Substitutions in a minibinder against phosphoribosyl-ATP pyrophosphatase

The site on phosphoribosyl-ATP pyrophosphatase from Chloroflexales posed a problem of mixed chemistry. Its helices displayed aromatic and aliphatic side chains among acidic ones, so a binder had to cover greasy surface without stranding carboxylates away from water.

Target sequence: MHQRNQQRVQSNVADQDQQAPPSYTAKLLAGGVDRIAKKVGEEAAEVIIAAKNRNSDELVYEVADLIYHTLVLLEDQQIALESVWKELERRASHTP

Starting binder, 82 residues: SPEEEARAEEEQRIKNILDGVEYVVDQIKRVAQGNLTPAMIAMLALVRRISIVLKSRAPKGSPLRKQADEVRQAAEALLAQA

Co-folded model of the target and the binder:
């Protein structure tokens, strides 16, 4: 029951009337930047391993897990995902 | 059992990832307002692929399979406008 209420990342923070125990995401946020950054590093290593093994489905899985933890890090730092899109657009406009 | 715990942890990881990529699709939809940048197109294509892989790893009959289909469909709908 409680997992269902908190598995969503940023949008779930805005949906704060949950009655269940803290979700995995909520526990990560409560743990702070050191805990979240450790997970980002661990998942980045898993991406490297999957790439070296040339297992494309596992690589996709680990990249997805890295993306998730990066989103949690942005939330912890109070950085809107839109800022990342704006930075990418800026680079595309200035670098051919 | 260790096997049951490992399976529950894997399902939780799949759920977390699906929630994250669903959020990414929703944010792209809101920000782009019909004007997808190349970075957004690349991300939507990646999310589409991720949702296919995650569906295949989710247990048969799990609500995660439906969620994966919905994320894939949302990404495909935006890509169709590109």
């Amino acid at each position: 029951m409680h997992q269902r209420n908190q598995q969503r990342v940023q949008s779930n923070v805005a949906d704060q009337d949950q009655q269940a125990p803290p979700s995995y995401t909520a526990k990560l946020l409560a743990g702070g930047v050191d805990r979240i950054a450790k997970k980002v590093g661990e998942e980045a290593a898993e991406v490297i391993i999957a790439a070296k093994n040339r297992n494309s489905d596992e690589l996709v899985y680990e990249v997805a897990d890295l993306i998730y933890h990066t989103l949690v890090l942005l939330e912890d730092q109070q950085i809107a995902l839109e800022s990342v899109w704006k930075e990418l657009e800026r680079r595309a406009s200035h670098t051919p | 059992s260790p096997e049951e715990e490992a399976r529950a942890e894997e399902e939780q990881r799949i759920k977390n990832i699906l929630d994250g990529v669903e959020y990414v699709v929703d944010q792209i939809k809101r920000v782009a307002q019909g004007n997808l940048t190349p970075a957004m197109i690349a991300m939507l294509a990646l999310v589409r692929r991720i949702s296919i892989v995650l569906k295949s790893r989710a247990p048969k009959g799990s609500p995660l399979r439906k969620q994966a289909d919905e994320v894939r469909q949302a990404a495909e709908a935006l890509l169709a406008q590109a």

Structures and outcomes alike came from computational prediction, and nothing was measured in an assay. Each round applied substitutions to the running best, initially the starting binder, and was judged against it. All substitutions were in the binder.

Round 1. R13K+V24I changed helix 1, where R13 had formed salt bridges with target E43, E62 and D65 and lain against Y61, and V24 had touched target L71. The variant behaved as a greatly improved binder in the prediction and became the running best. K13 kept only the Y61 contact, while I24 reached W85 as well as L71. Isoleucine's extra carbon plausibly filled hydrophobic space, though neither substitution was tested alone.

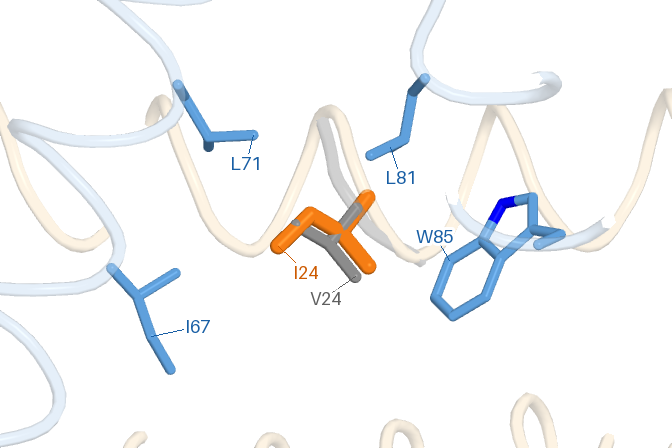
V24I near target I67, L71, L81 and W85, with the old side chain gray, the new one orange and target residues blue. Dashes in these pictures mark polar contacts in a single prediction; the discussion ignores those that don't recur across predictions.

Round 2. K13M+Q27L+R57L replaced polar side chains with greasy ones. K13 had rested on target Y61, Q27 had touched L81 and hydrogen-bonded to W85, and R57, in helix 2, had paired with E58 and lain against Y61. The combination was predicted to reduce affinity sharply and was dropped. No reliable complex emerged, but the new side chains could have supplied neither the hydrogen bond nor the salt bridge.

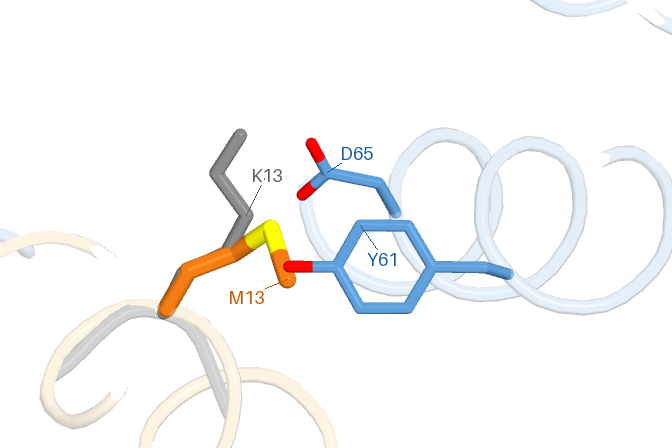
K13M near target Y61 and D65, overlaid on the earlier design's pose.

Round 3. In I17D+V31Q+T37I, helix 1 residues I17 and V31 had contacted target A64 and D65, and target E82, respectively; the loop residue T37 had touched E89. Predicted affinity was flagged far down, and the variant was discarded. Its placement was uncertain. Putting aspartate beside target D65 was a plausible cause, since it would trade hydrophobic packing for repulsion.

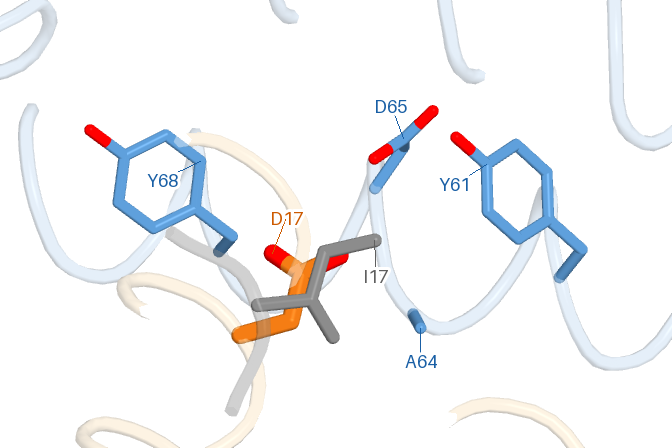
I17D near target Y61, A64, D65 and Y68.

Round 4. I24L+P38R+R57N altered I24, which had sat against target L71 and W85, P38 in helix 2, which had grazed E89, and R57, the partner of E58 and Y61. These substitutions made predicted binding much weaker and were not kept. Without a dependable pose, the cause stayed open: leucine branches differently from isoleucine, arginine lacks proline's backbone constraint, and asparagine cannot form a salt bridge.

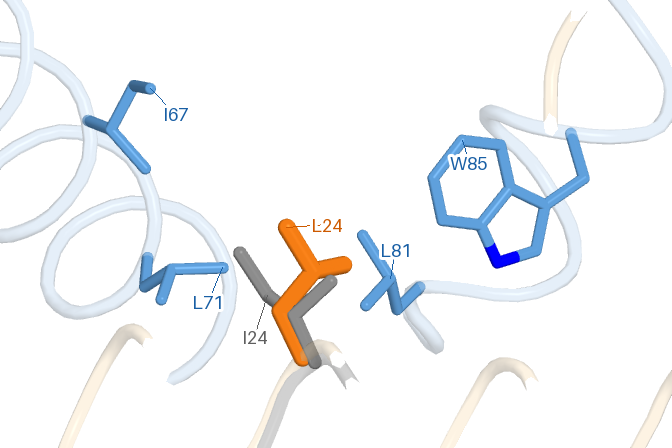
I24L near target I67, L71, L81 and W85, superimposed on the earlier design's pose.

Round 5. E10H+I14P changed helix 1 beside target Y61, which E10 had hydrogen-bonded and I14 had only brushed. The variant behaved as a severely compromised binder in the model and was set aside. It could not be placed with confidence. Proline lacks the backbone NH that a helix relies on and may have distorted this stretch; the loss of glutamate may also have mattered.

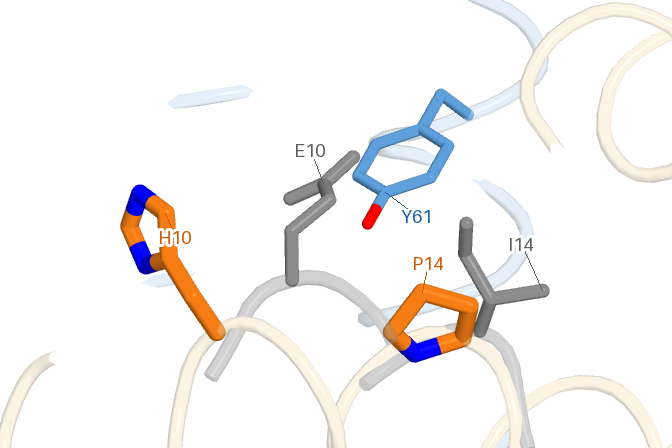
I14P and E10H near target Y61.

Round 6. Y23F+A39V involved Y23 in helix 1, which had leaned on target L81, and A39 in helix 2, which had met L88. For the modelled complex, the pair was strongly affinity-reducing and was dropped. F23 still touched L81 and V39 reached both L88 and E89, but binder Q27 and M40 lost their contacts with target W85. The bulkier valine may have nudged the binder off that tryptophan, although the missing hydroxyl could not be excluded.

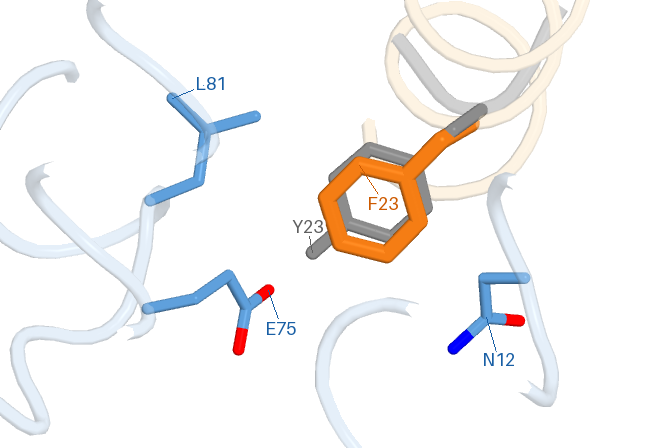
Y23F near target N12, E75 and L81.

Round 7. K13P+Q27E+R57K replaced K13, which had touched target Y61, Q27, which had engaged L81 and W85, and R57, which had engaged E58 and Y61. The computed affinity flag fell steeply, so the running best stood. P13 scarcely reached Y61. E27 stayed on L81 but lost the W85 hydrogen bond and brought negative charge close to E82, while K57 kept Y61 without the salt bridge. Repulsion, lost pairing and a mid-helix proline could each have contributed.

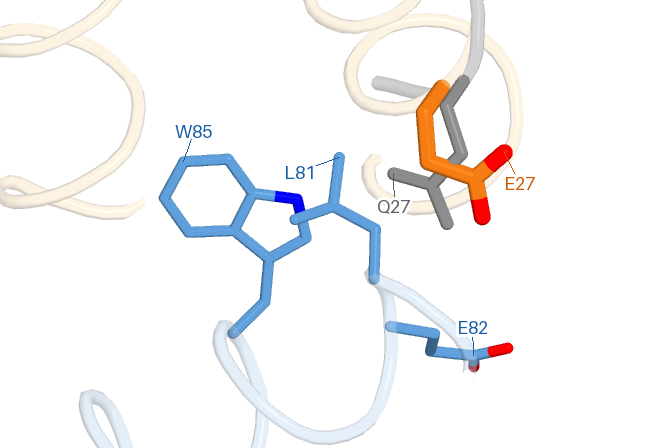
Q27E near target L81, E82 and W85.

Round 8. K13R+I24V+T37V restored the starting residues at positions 13 and 24, where K13 had touched target Y61 and I24 had touched L71 and W85, and changed the loop threonine beside E89. The set made modelled binding far weaker and was not retained. No trustworthy pose resulted. The outcome fitted the idea that position 24 needed isoleucine's reach, but the other substitutions confounded it.

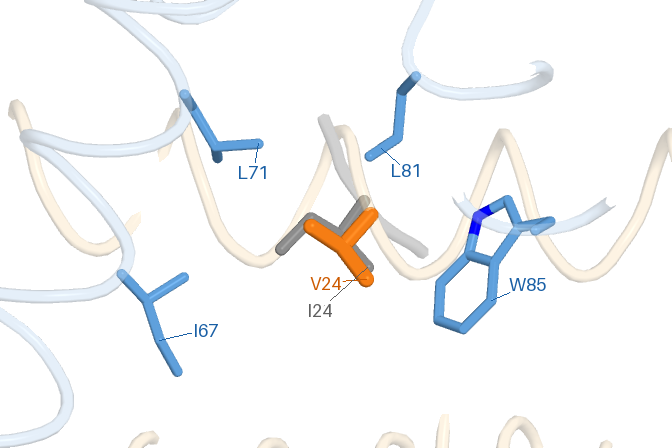
I24V near target I67, L71, L81 and W85.

Round 9. G20Y+I24F+R57L put aromatic rings into helix 1, where G20 had skimmed target L71 and I24 had contacted L71 and W85, and removed the arginine paired with E58. The variant was predicted to behave as a much poorer binder and was discarded. Its arrangement was unresolved. Large rings a turn apart may have crowded the surface around L71, compounding the loss of charge pairing.

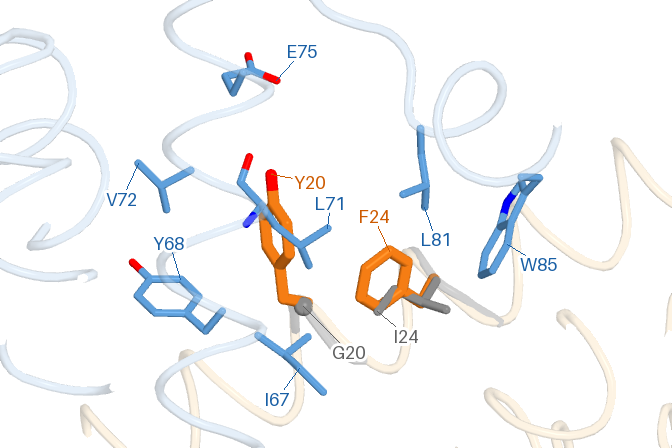
G20Y and I24F near target I67, Y68, L71, V72, E75, L81 and W85, overlaid on the earlier design's pose.

Round 10. In I14Y+Y23W+R57F, I14 had lightly touched target Y61, Y23 had rested on L81, and R57 had met E58 and Y61. In complex with the target, this was a large affinity-reducing change by prediction, and it was not carried forward. No convincing pose was found. Added bulk was a possible cause, as was the removal of R57, though every replacement of that arginine had come with other substitutions.

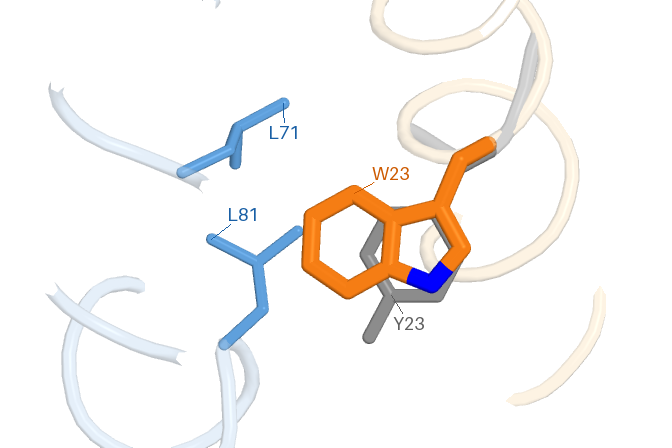
Y23W near target L71 and L81, superimposed on the earlier design's pose.

Round 11. I28S+V31T+I50V changed I28, which had lain on target W85, V31, which had touched E82, and I50 in helix 2, which had covered V60 and A64. Predicted affinity registered far lower, leaving the running best in place. S28 had no persistent contact, T31 only grazed E82, and V50 kept A64 alone; binder V53 also lost target D57. Smaller or more polar side chains probably left both helices less snugly packed.

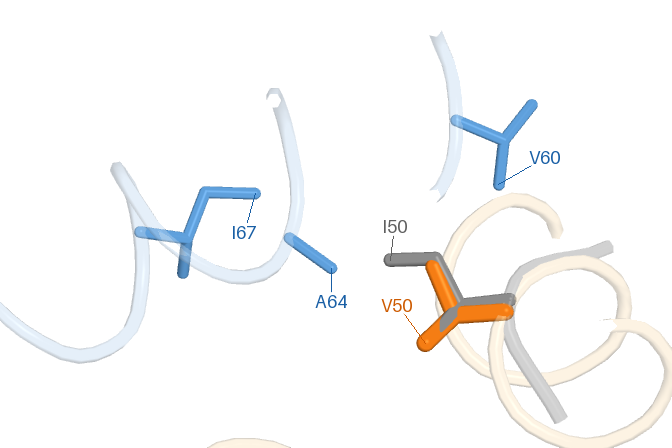
I50V near target V60, A64 and I67.

Round 12. R49Y+I50V changed helix 2 neighbors that had both touched target V60, with I50 also reaching A64. The pair made predicted binding much weaker and was dropped. The model gave no reliable contacts. Valine may again have been too short to cover V60, and tyrosine removed a positive charge near target D57.

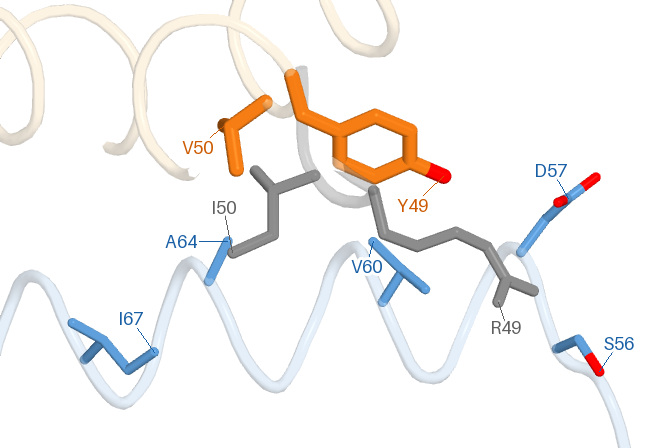
I50V and R49Y near target S56, D57, V60, A64 and I67.

Round 13. K13R+R30Q+S56K changed K13, which had rested on target Y61, along with R30 in helix 1 and S56 in helix 2, neither of which had held a steady contact. The variant behaved as an improved binder in the prediction and became the running best. K56 formed a salt bridge with target D57, R13 only brushed Y61 and D65, and Q30 stayed off the target. The new charge pair was the likeliest contributor, though it was not isolated. Arginine's return also suggested that lysine at 13 had not driven the gain in round 1.

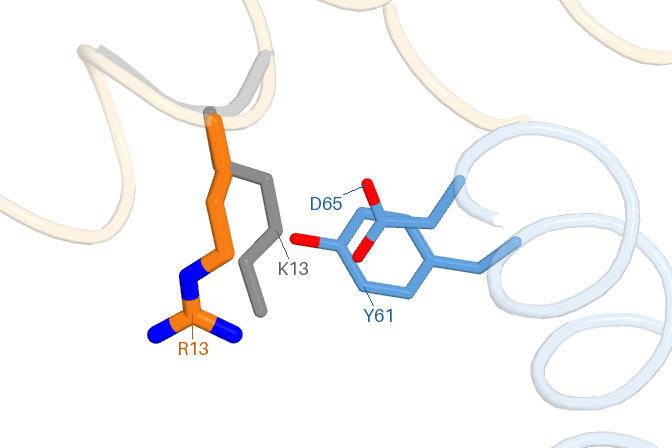
K13R near target Y61 and D65.

Round 14. E10A+R49W+I50N removed the E10 hydrogen bond to target Y61, the R49 side chain that by now paired with D57 and touched V60, and the I50 side chain over V60 and A64. The combination was strongly affinity-reducing in the calculation and was not kept. The binder found no well-defined position. Asparagine would suit the nonpolar patch poorly, and the lost polar interactions may have added to the cost.

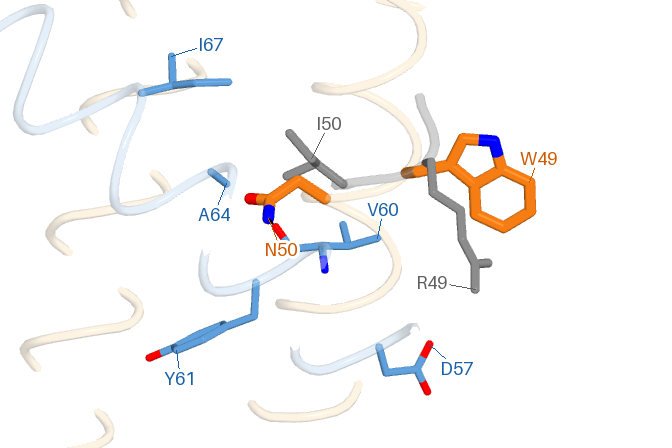
I50N and R49W near target D57, V60, Y61, A64 and I67.

Round 15. In N16D+Q27N+K56T, helix 1 residue N16 had contacted target Y24 and Y68, Q27 had engaged L81 and W85, and K56 had paired with D57. The predicted affinity flag stayed about flat, and the running best was unchanged. D16 kept only Y68, T56 lost contact, and binder R13 came near the like-charged target K39. N27 retained L81 and W85 and added a hydrogen bond to E82, which may have offset those losses.

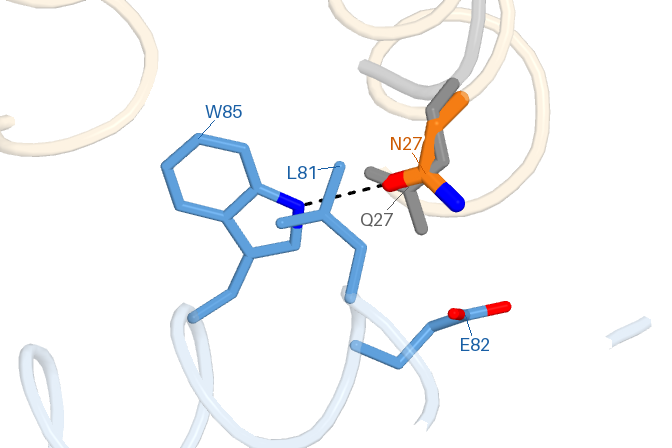
Q27N near target L81, E82 and W85.

Round 16. N16D+G20A+K56A changed N16, which had touched target Y24 and Y68, G20, which had skimmed L71, and K56, the partner of D57. The set made predicted binding weaker and was discarded. D16 again lost Y24, A20 met Y68, and A56 made no lasting contact. The losses resembled those of round 15, perhaps now exposed without N27 to compensate, although the alanines could have carried their own cost.

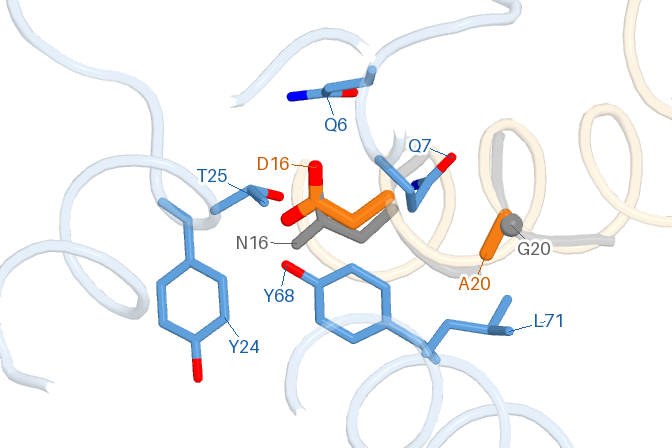
N16D and G20A near target Q6, Q7, Y24, T25, Y68 and L71.

Round 17. Q27N+L54A+Q73K changed Q27, which had engaged target L81 and W85, L54 in helix 2, which had lain on Y61, and Q73 in helix 3, which had no regular contact. The variant was predicted to behave as a better binder and became the running best. N27 again added the E82 hydrogen bond, while neither A54 nor K73 held a target contact. Binder I14, Y23 and I24 gained packing on target Y61, L71 and W85, respectively. The shorter amide, and possibly the room left by L54, may have let helix 1 settle closer.

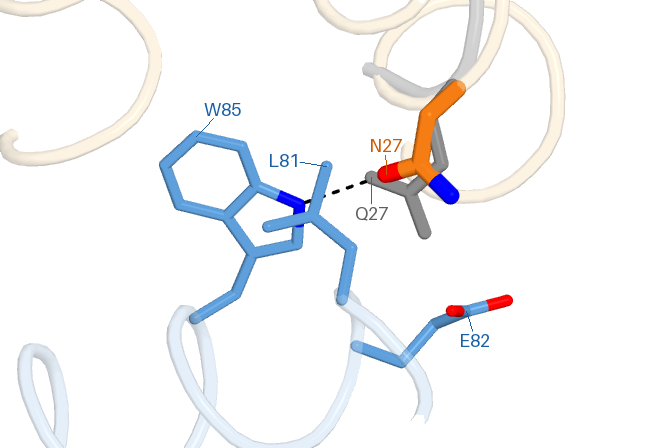
Q27N near target L81, E82 and W85.

The round 17 design was the overall best, with a confidently modelled interface and far stronger predicted binding than the start. It carried V24I+Q27N+R30Q+L54A+S56K+Q73K, with position 13 back to arginine.

Final binder: SPEEEARAEEEQRIKNILDGVEYIVDNIKQVAQGNLTPAMIAMLALVRRISIVAKKRAPKGSPLRKQADEVRKAAEALLAQA

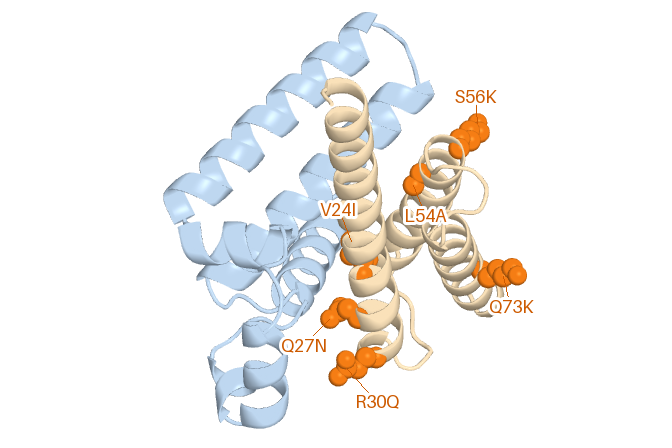
The whole final complex, with the target pale blue, the binder pale orange and side chains that differ from the start as orange spheres.

The predictions favored a closely fitted hydrophobic face, though grouped substitutions left each individual preference an inference. Binder I24, I28, M40 and M43 gathered around target W85, Y23 and I24 covered L71, and the small A39 met L88. Binder I17 lay across target Y61, A64 and D65, and I50 covered V60 and A64. Isoleucine was favored over the alternatives tried at 17, 24, 28 and 50.

Around that face, the predictions favored matched polar groups: a short neutral amide at 27 for target E82 and W85, asparagine at 16 against Y24 and Y68, glutamate at 10 for Y61, and positive charge at 49 and 56 for D57. R13 paired with target E62 and D65 in the final model, although lysine had been tolerated. Arginine was also favored at 57, even though it ended on Y61 without its E58 salt bridge. The predictions argued against acids facing target D65 or E82, prolines within helix 1, bulky new aromatics at the interface, and shrinking the isoleucines that held the hydrophobic face together.